# Mutations in a nanobody designed against BPS1

The target is Protein BPS1, chloroplastic, from Arabidopsis thaliana: ASSISKLVPKEKSDILTVSWMKQAMESLCETHNGIKTLITDLELPVSDWEDKWVDVYLDISVKLLDLCNAFSSELTRLNQGHLLLQFALHNLEANSPQNLSKAQSSLDSWKQHIVSKNPRIENCRAILSSLVQTLNLPKVKNSAKGKVLMRALYGVKVKTLYISGVFAAAFSGSSQNLMYLTVSNELPWAQSFMEVQNTMNAEIKNIFLSDGLTVLKELEAVASGVKKLYPAIQQGSIDPISLQPLKDSVTELSNGIDLVSKEVDCFFKILLSGRDTLLENLRSMGASTLQATSPKKAAGKNYRGF

The starting nanobody, numbered sequentially rather than by an antibody scheme: EVQLVESGGGLVQPGGSLRLSCAASGFTFSSYWMSWVRQAPGKGLEWVATIKQDGSEKDYVDSVKGRFTISRDNAKKSLYLQMNSLRAEDTAVYYCARYPDWSGWFDYRGQGTLVTVSS

Each effect described here rests on how a predicted interface scores, so structures and outcomes alike are computed, not measured.

## E57L

The CDR2 mutation E57L ranks lower than the starting design, which remains the current lead. A carboxylate gives way to a hydrophobic side chain, but neither nanobody can be placed reliably on the target, so contacts cannot explain the difference.

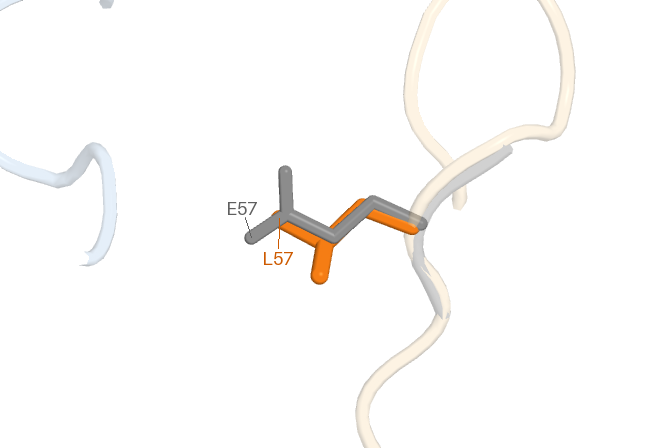
E57L with the old binder laid onto the new pose, the old side chain gray and the new one orange; target residues, blue in other close-ups, are too distant to draw. These views use one predicted model apiece and draw its polar contacts as dashes; the text follows the consensus of the predictions, so the two can differ.

## Y99L

Y99L, in CDR3, has a positive predicted effect and is carried forward. The nanobody now takes a defined position on the target, although its Leu99 makes no consistent contact there. The benefit may be indirect, with removal of the bulky ring letting CDR3 settle.

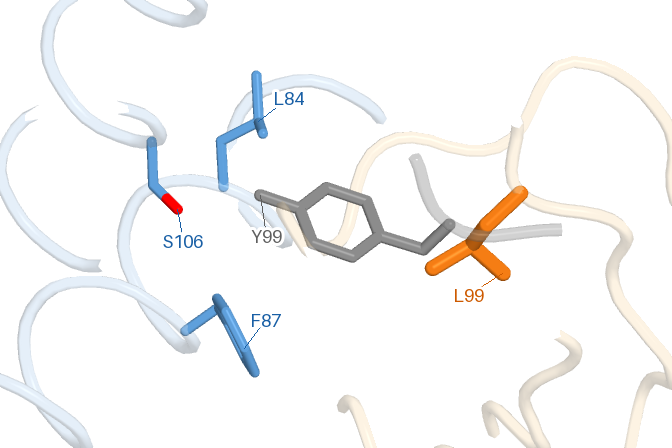
Y99L with target Leu84, Phe87 and Ser106.

## W102I, W105S and F106Q

The variant combining W102I, W105S and F106Q ranks far lower than the current lead. In the lead's CDR3, Trp102 rests against target Lys102 and Ser105, and Trp105 against target Gln80, Leu84 and His113. Binder Phe106 lies on target Gln80 and Leu83, with a hydrogen bond from its backbone to that glutamine.

Without these rings, the nanobody's placement becomes uncertain. Their broad surfaces probably anchor the loop, though the share of each is unresolved.

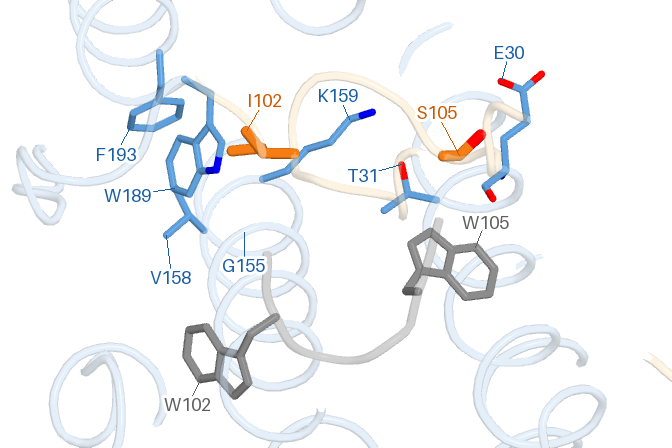
W102I and W105S, with the old binder laid onto the new pose, near target Glu30, Thr31, Val158, Lys159, Trp189 and Phe193.

## G104A

The predicted effect of G104A in CDR3 is negative. The glycine grazes target Leu83, Leu84 and Phe87, and the alanine only brushes target Leu84 and Ser109. Binder Trp33, Leu45 and Leu99 gain packing, and binder Asp62 no longer sits beside the like-charged target Glu93. However, binder Glu57 loses its salt bridge to target Lys102, and binder Ser103 its backbone hydrogen bond to target Ser106. Even a methyl group seems enough to disturb the fit.

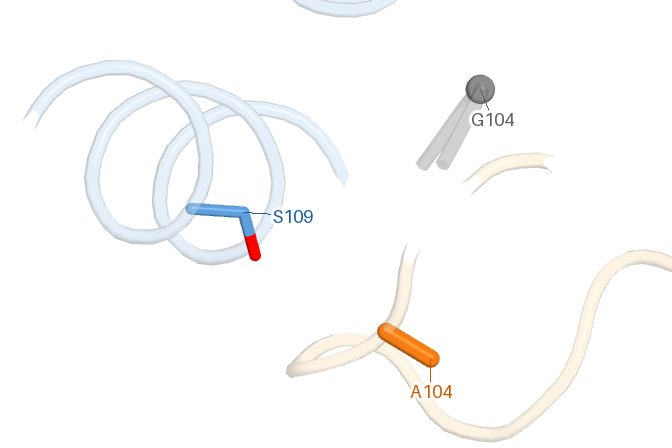
G104A beside target Ser109, with the old binder laid onto the new pose.

## L99V and G104L

Together, L99V and G104L rank lower than the current lead. Binder Val99, like the leucine before it, has no lasting target contact. Binder Leu104 packs against target Phe87, which the glycine only grazes, but the backbone hydrogen bond from binder Phe106 to target Gln80 disappears. The new hydrophobic contact may not repay that loss.

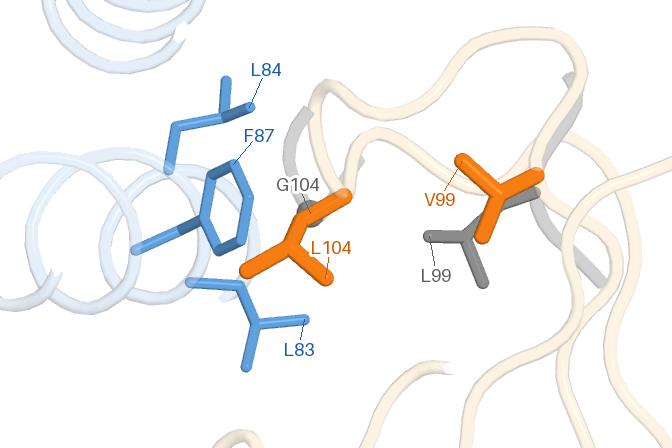
G104L and L99V with target Leu83, Leu84 and Phe87.

## S35H, D62A and L99A

With S35H, D62A and L99A, the variant ranks higher and becomes the current lead. Binder Asp62, in the framework, lies near target Glu93, and alanine removes this pairing of negative charges. Binder positions 35, in CDR1, and 99 hold no consistent target contact before or after. Relief of repulsion is a plausible explanation, but no single mutation can take the credit.

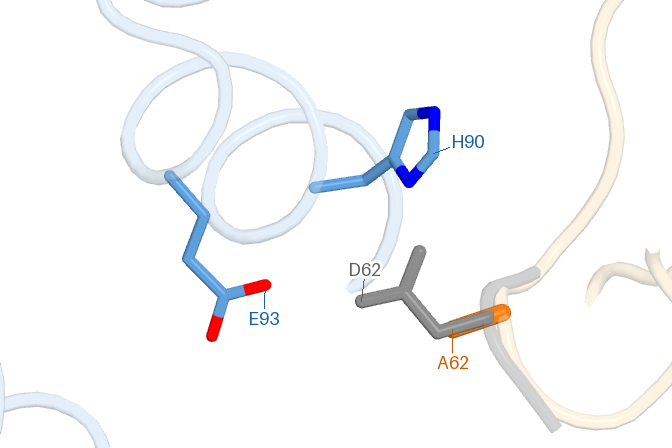
D62A with target His90 and Glu93.

## K52N and A99G

K52N and A99G have a positive predicted effect, and both pass into the current lead. Neither binder position steadily engages the target in either form, and binder Ser103 loses its backbone hydrogen bond to target Ser106. The contacts do not explain the gain, although glycine might give the base of CDR3 useful freedom.

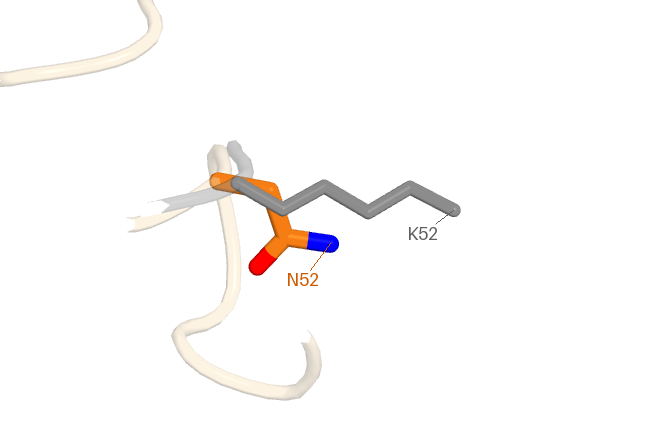
K52N, with no target residue near enough to draw.

## W102Y

W102Y leaves the ranking about level and is not adopted. Tyrosine lies against target Phe87 and Lys102, just as tryptophan does in the current lead. The smaller aromatic side chain apparently offers enough surface for this patch.

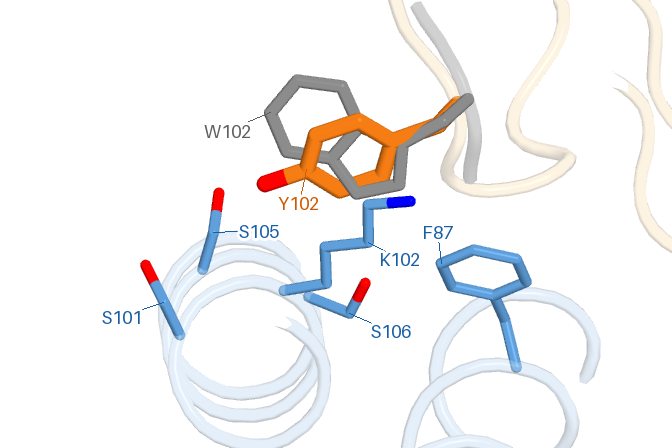
W102Y with target Phe87, Ser101, Lys102, Ser105 and Ser106.

## A62D and S103A

Pairing A62D with S103A gives a negative predicted effect. Binder Ala62 lightly touches target His90, whereas aspartate brings negative charge back beside target Glu93. Binder Asp59 also stops packing against target His90. At binder position 103, alanine keeps most of serine's glancing contacts. Renewed repulsion is a likely cause, though loss of the serine hydroxyl may contribute.

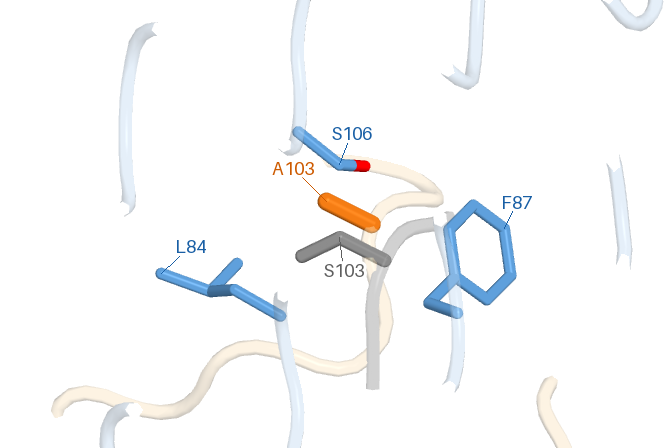
S103A with target Leu84, Phe87 and Ser106.

## S56D

The predicted effect of S56D is neutral, so the current lead stays. Neither serine nor aspartate at this CDR2 position keeps contact with the target, which may be why the added charge is tolerated.

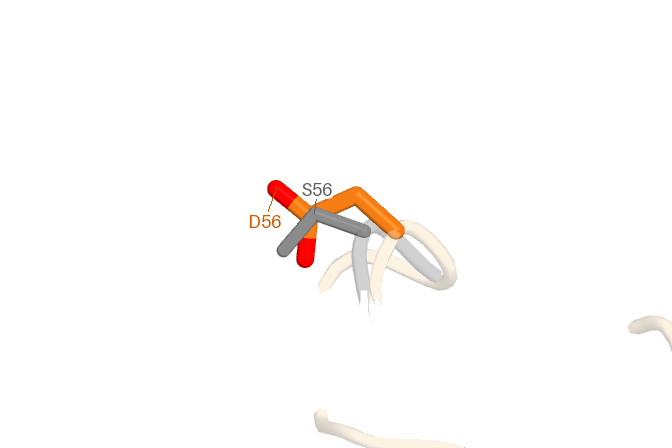
S56D, with no target residue within drawing distance.

## T50N and A62D

A variant carrying T50N and A62D ranks lower. Binder Asn50 just reaches target Phe87, where threonine has no regular contact, and binder Asp62 again approaches target Glu93. CDR3 gains packing and a backbone hydrogen bond at the end of the target chain, on Gly305 and Phe306, without rescuing the variant. Both variants that restore Asp62 fall behind, which supports charge repulsion without isolating it.

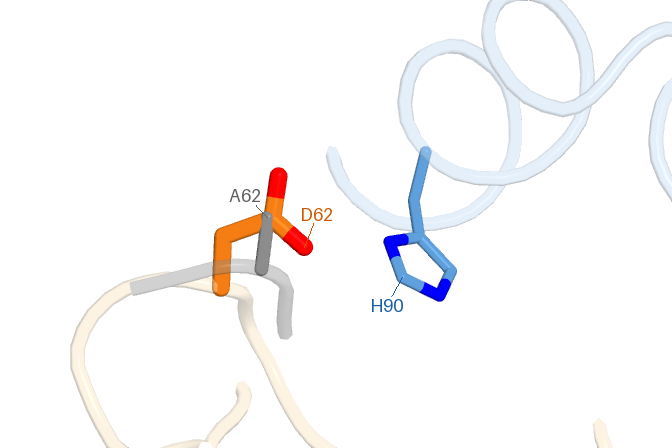
A62D with target His90.

## W33Y and N52K

W33Y with N52K ranks slightly higher, making this variant the current lead. It shrinks an aromatic side chain in CDR1 and restores the original lysine in CDR2. Neither site has a persistent target contact before or after, leaving the small gain unexplained.

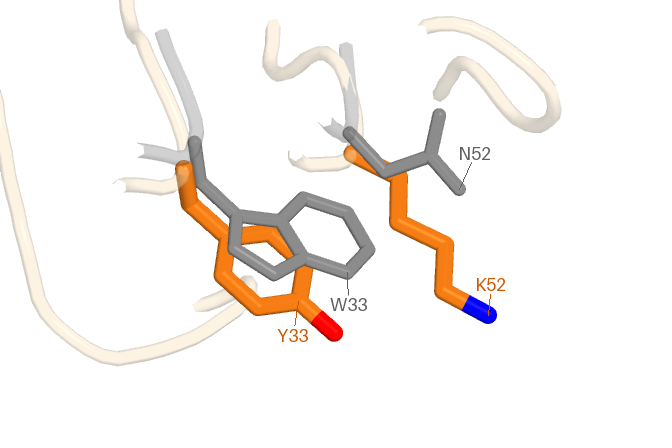
W33Y and N52K, with no target residue close enough to show.

## G104W and F106T

For G104W with F106T, the predicted effect is strongly negative. Where glycine only skims target Leu83, binder Trp104 hydrogen-bonds to that residue's backbone and packs against target Leu83, Leu84, Gln86 and Phe87. Binder Thr106 meets target Phe306, giving up the phenylalanine's hold on target Gln80 and Leu83.

The nanobody shifts, and its Trp102 and Ser103 leave target Phe87. New contacts, including a salt bridge from binder Glu57 to target Lys102, apparently cannot compensate. A side chain can be well packed while the interface as a whole fares worse.

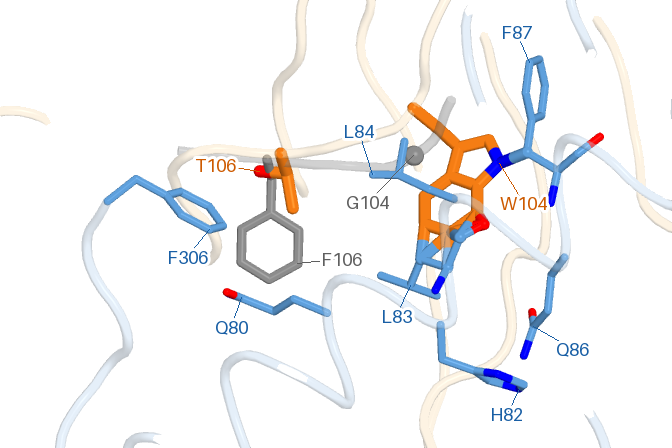
G104W and F106T with target Gln80, Leu83, Leu84, Gln86, Phe87 and Phe306.

## K52N and K58T

K52N and K58T rank about the same as the current lead and are not kept. CDR2 loses positive charge at both sites, but neither the lysines nor their replacements hold on to the target, consistent with the neutral result.

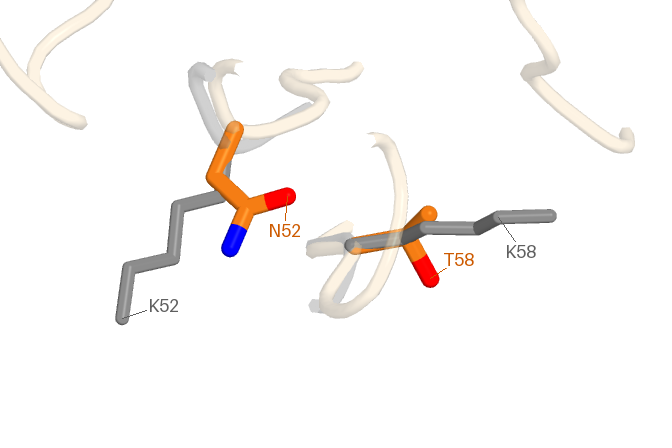
K52N and K58T, with no target residue in drawing range.

## G104Y

On its own, G104Y ranks far lower. The tyrosine packs against target Leu83, which glycine only skims, but binder Val37 loses its own packing there. Binder Ser103 and Trp105 also lose their packing on target Phe87 and Gln80, respectively. Binder Glu57 gains a salt bridge to target Lys102, and binder Trp102 gains contact with target Ser101 and Ser105. The ring seems to displace more valuable contacts than it creates.

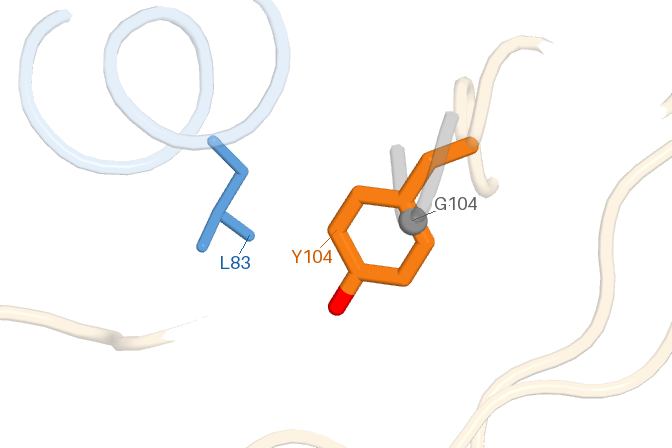
G104Y with target Leu83.

## Y33F and K52N

The combination of Y33F and K52N has a negative predicted effect. Neither position contacts the target consistently in either form, yet binder Ser103 loses its packing against target Phe87. Since K52N is tolerated in other variants, the missing hydroxyl of binder Tyr33 may matter indirectly, but the contacts do not show how.

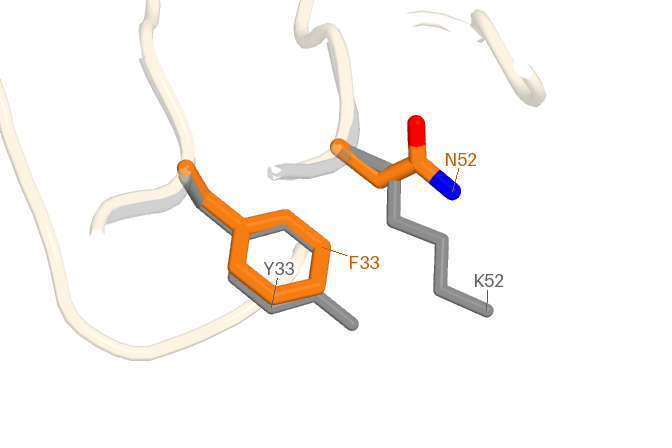
Y33F and K52N, with no target residue near enough to show.

## K52N and Y108L

K52N with Y108L makes no appreciable difference to the ranking, and the current lead stands. Old and new side chains alike lack stable target contacts. Binder Ser103 again loses its packing on target Phe87, suggesting that this loss alone need not be costly.

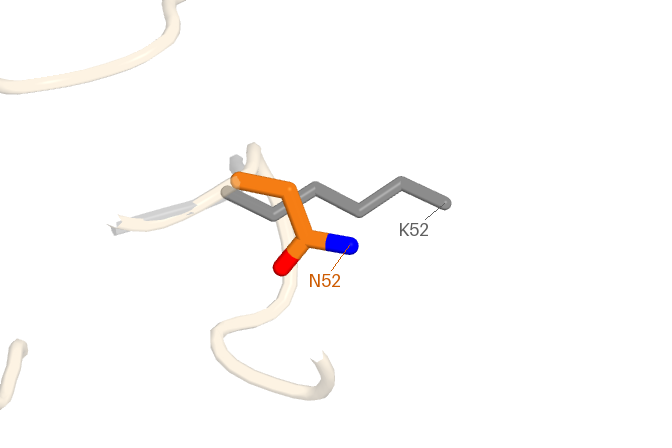
K52N, with no target residue close enough to appear.

## The final design

The best design is the lead established by W33Y and N52K: EVQLVESGGGLVQPGGSLRLSCAASGFTFSSYYMHWVRQAPGKGLEWVATIKQDGSEKDYVASVKGRFTISRDNAKKSLYLQMNSLRAEDTAVYYCARGPDWSGWFDYRGQGTLVTVSS

It ranks far higher than the start, from which it differs by W33Y, S35H, D62A and Y99G, and its interface is predicted with confidence. None of these positions is a main contact, so the mutations probably remove obstacles or help other residues into place.

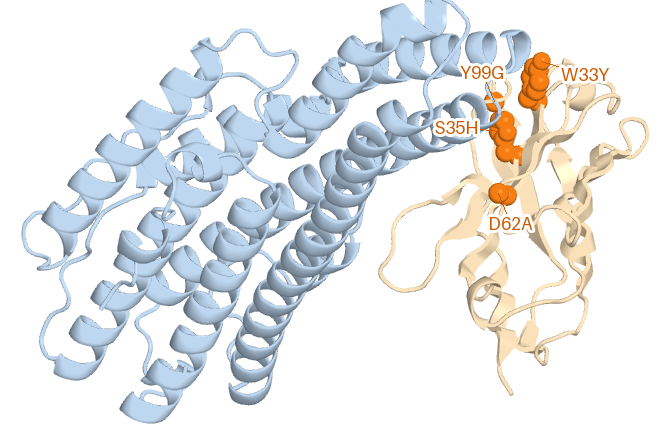
The final complex, with the target pale blue, the binder pale orange and side chains that differ from the start as orange spheres.

## What BPS1 wants from a binder

The predictions favor aromatic CDR3 side chains laid against the target's helical surface. Binder Trp105 and Phe106 cover target Gln80, Leu83 and Leu84, with the Phe106 backbone hydrogen-bonded to the glutamine. At binder position 102, either tryptophan or tyrosine serves against target Phe87 and Lys102.

The framework extends this hydrophobic surface through residues that no variant alters. Binder Val37 and Leu45 meet target Leu83, and binder Trp47 meets target Phe87 and His90. The backbones of binder Gly44, Leu45 and Trp47 supply hydrogen bonds to target Asp258, Asn79 and Gln86, while CDR2 Asp59 hydrogen-bonds to target His90.

Around these contacts, the predictions favor glycine at binder position 104 and, on evidence mostly from combined mutations, a small residue at 99 and an uncharged one at 62. They disfavor stripping the CDR3 aromatics together, placing a negative charge beside target Glu93, and enlarging binder Gly104, even when the new side chain makes contacts of its own.